# Designing a minibinder for General stress protein 14

The target is General stress protein 14 from Limosilactobacillus.

Target sequence: MKTTILLFHPHMDQSRVNKALAEAAKKAGFEVRDMYALYPDLKIDVPKERQILENTDRIVFQFPVYWYSSPALVKQYEDDVFTGNWAYNGGKALLDHEWLLAVTPGADKDAYAKDGRVHYTMPSLLRPYQATSILIKTKFMTPFISYNASNMSDAELAQRAQAYVEYLQQPKLQLAERYGDSEK

Starting binder: SFEDLSEEEKQAKREEASAFLQSLEDDDLRRVYRLLRQMRDAKEAAGGDEDDPEYQRLKGQFEALMAELVAEAGVDGLDDIKAAAISFYVN

The two are predicted to dock like this:
Amino acid sequence: MKTTILLFHPHMDQSRVNKALAEAAKKAGFEVRDMYALYPDLKIDVPKERQILENTDRIVFQFPVYWYSSPALVKQYEDDVFTGNWAYNGGKALLDHEWLLAVTPGADKDAYAKDGRVHYTMPSLLRPYQATSILIKTKFMTPFISYNASNMSDAELAQRAQAYVEYLQQPKLQLAERYGDSEK
Amino acid sequence: SFEDLSEEEKQAKREEASAFLQSLEDDDLRRVYRLLRQMRDAKEAAGGDEDDPEYQRLKGQFEALMAELVAEAGVDGLDDIKAAAISFYVN
């Protein structure tokens, strides 16, 4: 099982939670690619990225939740890399590859509930990625969601970092539920 | 041979191998991806030793499958496609 973590954080020097998760994964032997360090101008080396993805069994996108979605480079990566004749529409380069999102929403889980102040659950906010996964024929794995990223204690962070490593080390993960209504 | 090519030529051959694999029916591509993954895992378990018996057994299965698929597609260059695919997905 080859796992590659694509870390999309525009300000890693200011990151607390994503930095701790990435460092724990590196220490455990996982390859972590700092995408904003590689592509600070959003000009992606598409052939190189495609080779890496095709040679990866479990593709991990790790990013902070920005505007209930992702930093801009995630979308630029999808736009440039996941094109027709490669990822879909005559292409199937990523057929049955695992795609895992590891995301860090700033608020606690209760805020991301139907009756919380955000009103939408994190799985429901991630549905566009799940729809993308259906089109490109990847296996969309149950996202690893680390809530309370703005206020997580040091003890909670250490526990979450360990849980991340344990999740990544599982040889078999569960597919995400498609309806989203069960994300509670 | 593939190993004698420049890095630019190797990359072009890797892209050709990827394009060929993507032209396959889904079940055939799943079979190829499974063997390439098994070869990579066997090579890592053997510390990179390509003479390892399990790696060689899997490589033989991969080469037989590729010969079948290349012949079925009517495409030339089987040896280059095999070498490029191993370079791209195993190494």

Every structure and outcome here is a computed prediction, and none is a measurement.

## Mutant 1

Problem. If you try Tyr33 to Phe, Arg40 to Val and Phe88 to Asn in the binder, what do you anticipate for binding?

Solution. A predicted decline. In the starting design, Tyr33 hydrogen-bonds to the backbone of target Ala93, Arg40 engages target Asn55 and Asp57, and Phe88 rests against target Gln51 and Glu54. The mutant cannot be placed reliably, and no single mutation can be blamed.

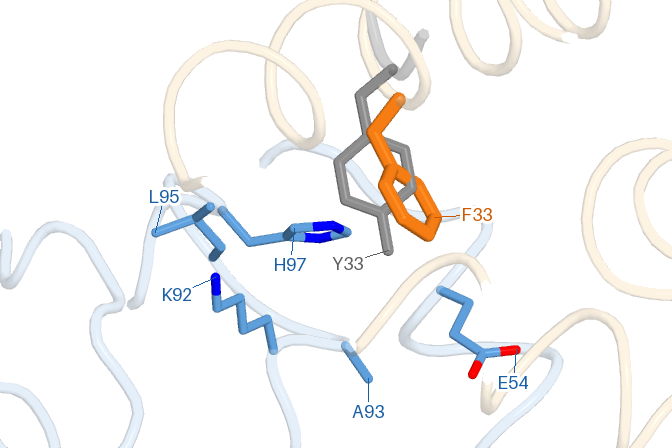
Tyr33 to Phe near target Ala93 and His97, with the old side chain gray, the new one orange and target residues blue. Here and below, any dashes link polar atoms that lie close in one sampled model; the text follows the consensus of the predictions, so the two can differ.

## Mutant 2

Problem. Would you expect Arg14 to Pro, Phe88 to Val and Val90 to Glu to destabilise the complex?

Solution. Yes, it is predicted to be less stable, with no dependable pose. Proline may disrupt the binder's first helix, and valine offers target Gln51 and Glu54 less surface, but these effects cannot be separated.

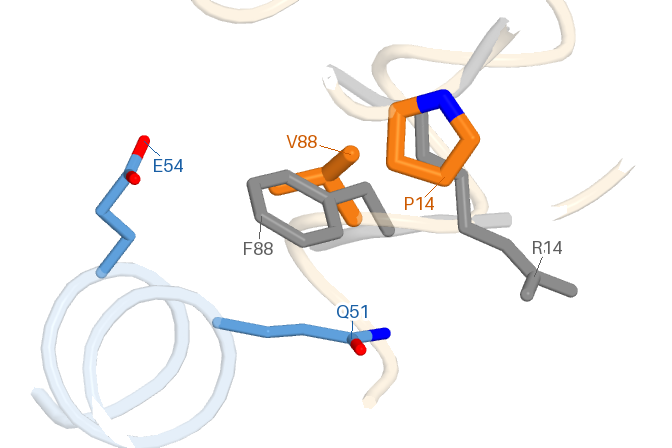
Phe88 to Val and Arg14 to Pro, overlaid on the earlier pose, with target Gln51 and Glu54.

## Mutant 3

Problem. Assume Phe88 to Tyr is introduced in the binder's fourth helix. Is binding predicted to drop?

Solution. No, it is predicted to rise. The ring still lies against target Gln51 and Glu54, while the residue gains a hydrogen bond to Glu54 and, through its backbone, another to Asn55. These seem to outweigh binder Arg40 losing a bond to target Asn55. Tyr88 is carried forward.

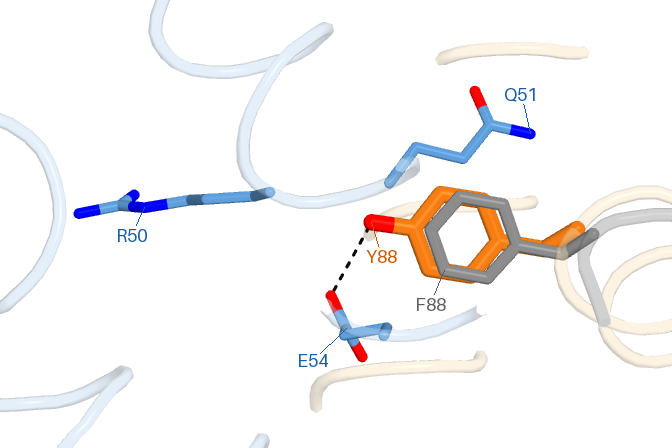
Phe88 to Tyr beside target Arg50, Gln51 and Glu54.

## Mutant 4

Problem. Consider Leu29 to Phe in the second helix. Does it raise, lower or preserve binding?

Solution. It raises predicted binding. Both side chains nestle against target Lys92 and Leu95, but the ring may fill this space better. Binder Tyr33 also trades its bond to target Ala93 for bonds to Glu54, Asp57 and His97, which could contribute. Phe29 is kept.

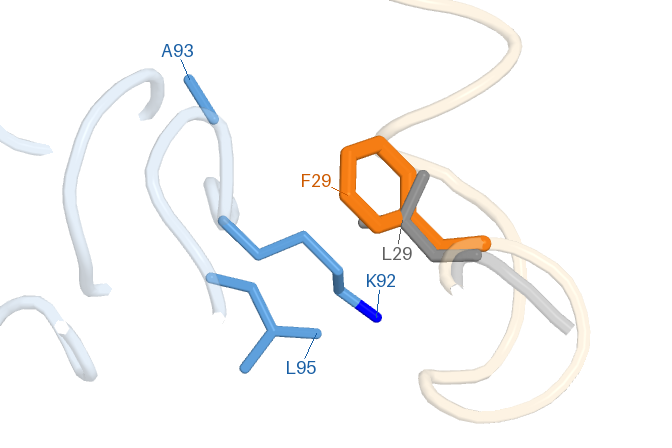
Leu29 to Phe beside target Lys92, Ala93 and Leu95.

## Mutant 5

Problem. Does Ala12 to Glu, in the first helix, strengthen binding?

Solution. No, predicted binding stays about the same. Neither residue makes lasting contact with the target, so the charge probably has little to act on. The best design so far keeps Ala12.

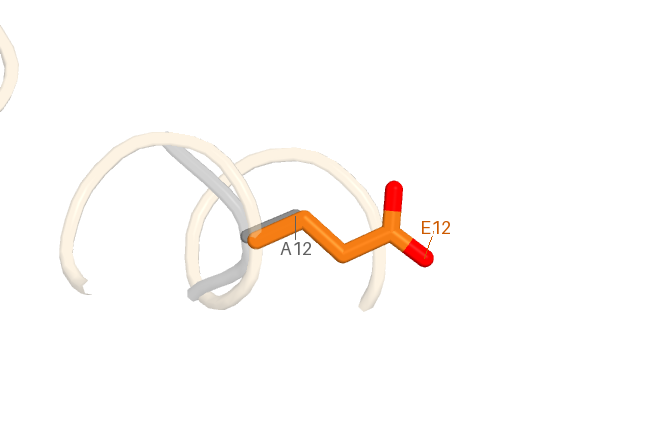
Ala12 to Glu, with no target residue close enough to draw.

## Mutant 6

Problem. Would you expect Arg40 to Leu, in the second helix, to loosen the binder's hold?

Solution. Yes, the modelled hold loosens. Arginine forms a salt bridge with target Asp57 and a hydrogen bond to the backbone of Asn55. Leucine, shorter and nonpolar, can supply neither and falls out of steady contact. Arg40 stays.

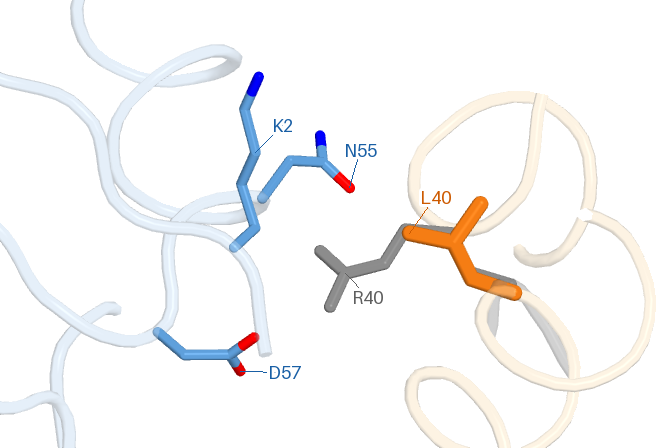
Arg40 to Leu near target Lys2, Asn55 and Asp57.

## Mutant 7

Problem. If you try Gln11 to Lys in the first helix, what do you anticipate?

Solution. A decline in predicted binding. Glutamine only grazes target Gln51, and lysine has no persistent partner. So small a change in contacts does not explain the loss. Gln11 stays.

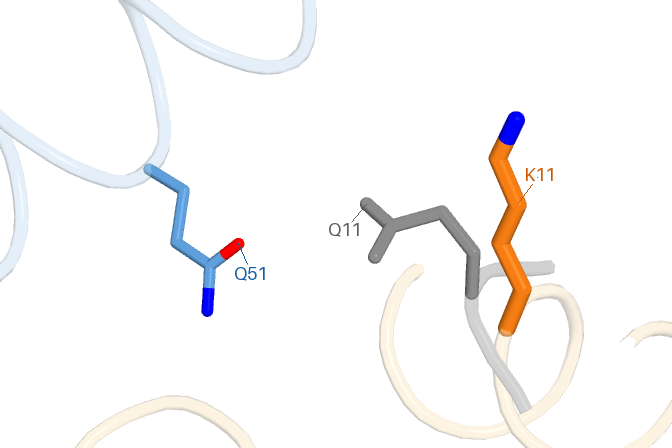
Gln11 to Lys near target Gln51.

## Mutant 8

Problem. Would you expect Phe29 to Trp to destabilise the complex?

Solution. Yes, the model makes it less stable. Tryptophan keeps contact with target Lys92 but loses Leu95, and binder Asp26 stops packing against Lys92. With phenylalanine ahead of both leucine and tryptophan, the site appears to reward fit over sheer bulk. Phe29 remains.

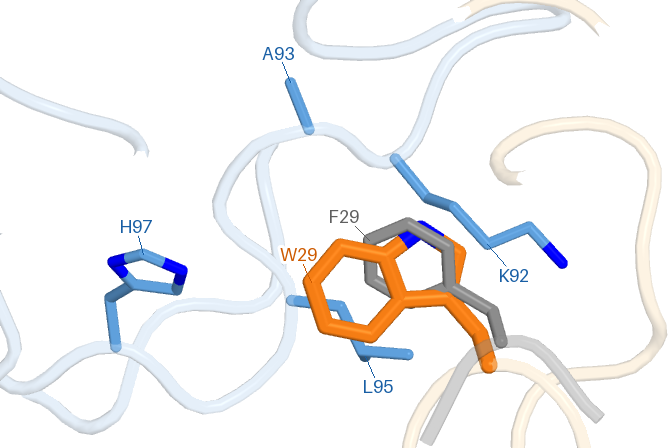
Phe29 to Trp with target Lys92, Ala93, Leu95 and His97.

## Mutant 9

Problem. Assume Tyr33 to Arg is introduced in the second helix. Is binding predicted to drop?

Solution. No, it is predicted to rise sharply. Tyrosine bonds to target Glu54, Asp57 and His97. Arginine instead forms a salt bridge with target Asp96 and a hydrogen bond to the backbone of Leu95. Its long, positive side chain seems well matched to this acidic loop position, even though binder Asp26 loses a salt bridge to target Lys137. Arg33 joins the best design so far.

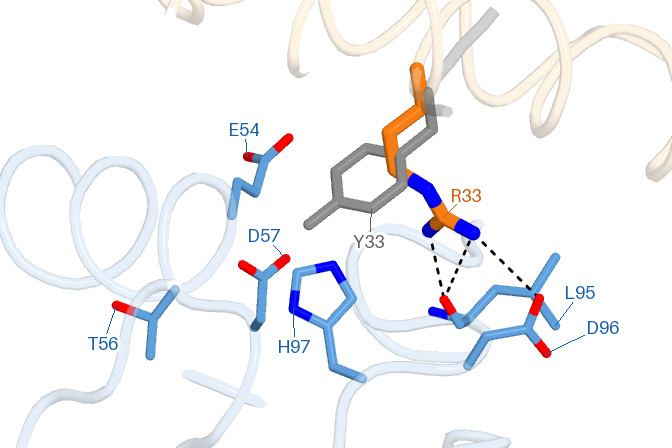
Tyr33 to Arg among target Glu54, Asp57, Leu95, Asp96 and His97.

## Mutant 10

Problem. Consider Ser6 to Thr, Arg14 to Lys and Asp41 to Glu. Do they raise, lower or preserve binding?

Solution. Together they raise predicted binding. Positions 6 and 14 have no stable target contact before or after, while the longer Glu41 just brushes target Met1. Binder Arg40 moves its hydrogen bond from the backbone of target Asn55 to the side chain. These shifts do not clearly account for the gain. All three mutations are kept.

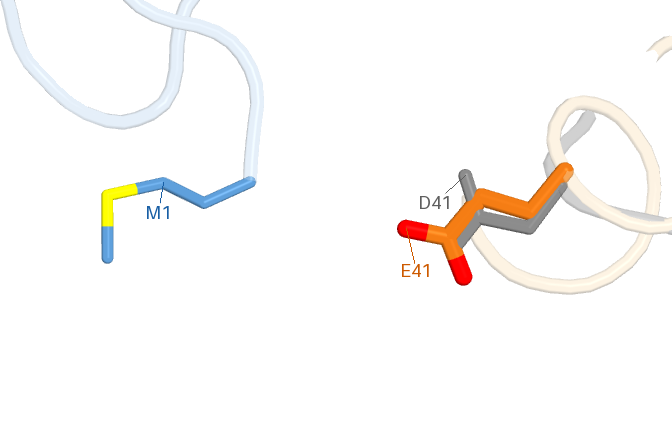
Asp41 to Glu near target Met1.

## Mutant 11

Problem. Do Gln22 to Asn, Tyr88 to Phe and Tyr89 to Phe strengthen binding?

Solution. No, predicted binding is much weaker. Gln22 hydrogen-bonds to the backbone of target Lys92 and Ala93, which the shorter asparagine only skims. Both phenylalanines lack the hydroxyl for bonding to target Glu54, and binder Arg33 loses its links to target Leu95 and Asp96. Any of these could contribute, and the mutant is dropped.

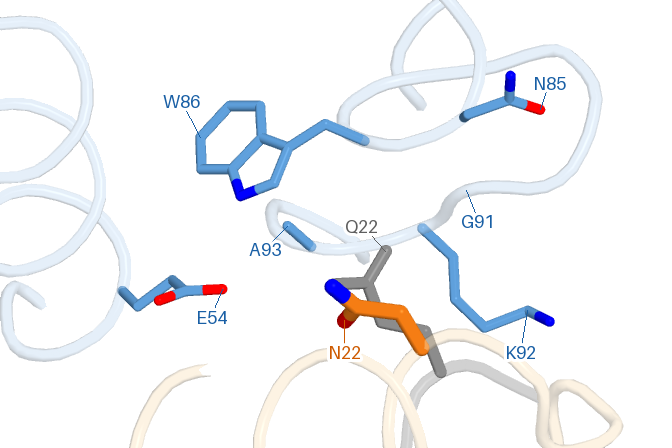
Gln22 to Asn near target Trp86, Gly91, Lys92 and Ala93.

## Mutant 12

Problem. Would you expect Gln22 to Glu, Phe29 to Asp and Arg33 to Ile to loosen the binder's hold?

Solution. Yes, the predicted hold loosens greatly, and no trustworthy pose emerges. The mutant removes a hydrogen-bond donor facing target Lys92 and Ala93, the ring against Leu95 and the charge paired with Asp96. Their separate costs are unknown, and none of the mutations is kept.

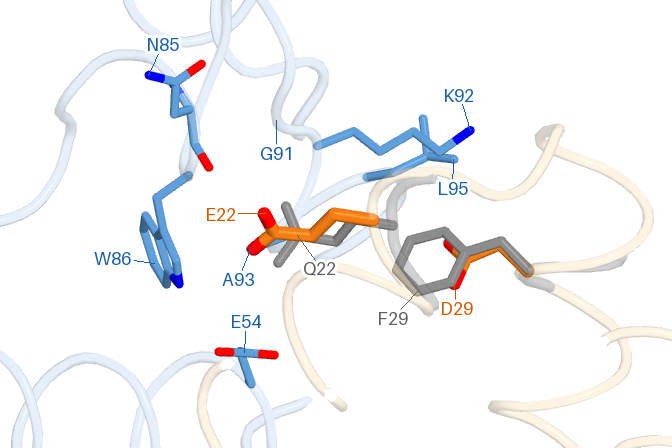
Gln22 to Glu and Phe29 to Asp, overlaid on the earlier pose, with target Lys92, Ala93 and Leu95.

## Mutant 13

Problem. If you try Tyr88 to Phe alone, what do you anticipate?

Solution. A steep predicted decline. The ring still packs against target Gln51 and Glu54, but its residue's hydrogen bonds to both vanish, as does the bond from binder Arg40 to target Asn55. Only a hydroxyl has been removed, so, as in Mutant 3, that group appears to matter. Tyr88 stays.

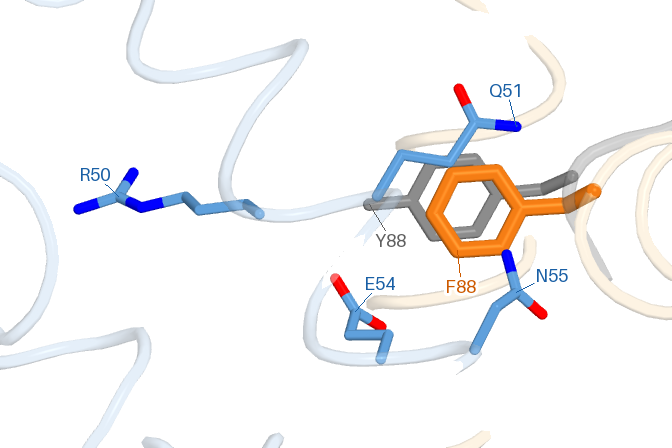
Tyr88 to Phe with target Arg50, Gln51, Glu54 and Asn55.

## Mutant 14

Problem. Would you expect Glu15 to Tyr, Arg33 to Gln and Tyr88 to Glu to destabilise the complex?

Solution. Yes, predicted stability falls severely. Position 15 loses a glancing contact with target Pro47, and neutral Gln33 cannot form the salt bridge to target Asp96. Glu88 puts a negative charge beside target Glu54, which also loses its bond to binder Tyr89. Repulsion and lost pairing plausibly combine, and the mutant is discarded.

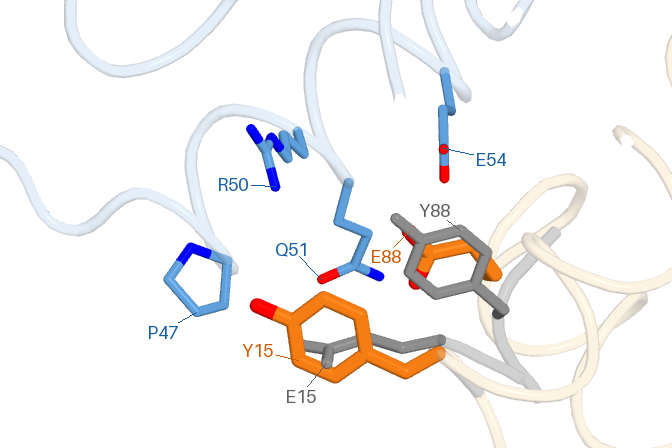
Tyr88 to Glu and Glu15 to Tyr with target Pro47, Gln51 and Glu54.

## Mutant 15

Problem. Assume Gln22 to Glu, Arg37 to Lys and Tyr89 to Met are introduced. Is binding predicted to drop?

Solution. Yes, it is predicted to drop steeply, and the binder's placement becomes uncertain. Glutamate lacks the amide that can donate to the target's backbone, methionine has no hydroxyl for target Glu54, and lysine may not reproduce the salt bridge to target Asp57. The cause is unresolved, and the best design so far stands.

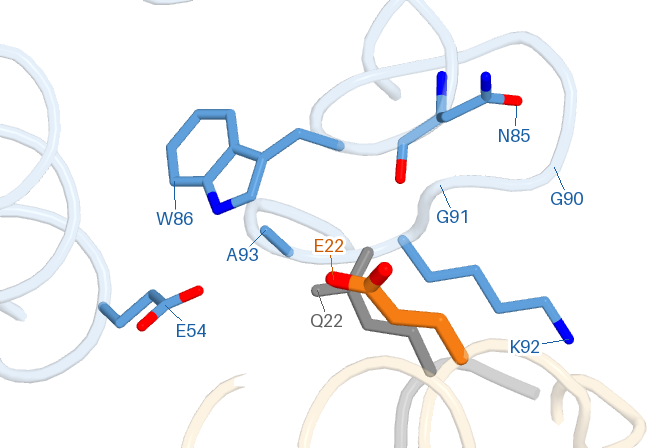
Gln22 to Glu near target Trp86, Lys92 and Ala93.

## Mutant 16

Problem. Consider Arg30 to Ile in the second helix. Does it raise, lower or preserve binding?

Solution. It greatly lowers predicted binding. Isoleucine gains packing against target Leu95 but gives up the salt bridge to Asp96, and binder Arg33 loses its own bridge to that residue. Nonpolar contact seems a poor trade for this charge pairing. Arg30 stays.

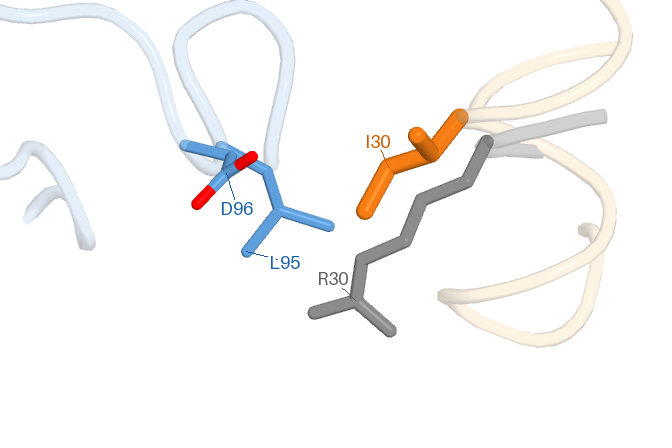
Arg30 to Ile beside target Leu95 and Asp96.

## What this target wants from a binder

The best design overall is Mutant 10, with a confidently modelled interface and far better predicted binding than the start. It carries Ser6 to Thr, Arg14 to Lys, Leu29 to Phe, Tyr33 to Arg, Asp41 to Glu and Phe88 to Tyr.

Final binder: SFEDLTEEEKQAKKEEASAFLQSLEDDDFRRVRRLLRQMREAKEAAGGDEDDPEYQRLKGQFEALMAELVAEAGVDGLDDIKAAAISYYVN

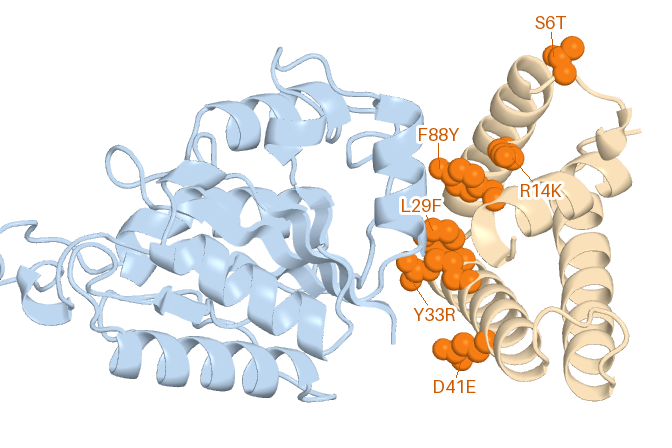
The final complex, target pale blue and binder pale orange, with side chains that differ from the start as orange spheres.

The predictions favor positive charge facing the target's aspartates: binder Arg30 and Arg33 at Asp96, and Arg37 and Arg40 near Asp57 and Asn55. They favor phenylalanine at binder position 29, against target Lys92 and Leu95, and tyrosine at 88, whose ring and hydroxyl engage Gln51 and Glu54.

Binder Ser18 and Tyr89 also bond to target Glu54, while Gln22, the Leu24 backbone and Asp26 hold the loop around target Lys92. These contacts look worth preserving, though none of these residues is mutated alone.

The predictions argue against nonpolar replacements for binder Arg30 or Arg40, tryptophan at 29, lysine at 11 and removing the Tyr88 hydroxyl. With less certainty, they also disfavor negative charge beside target Glu54.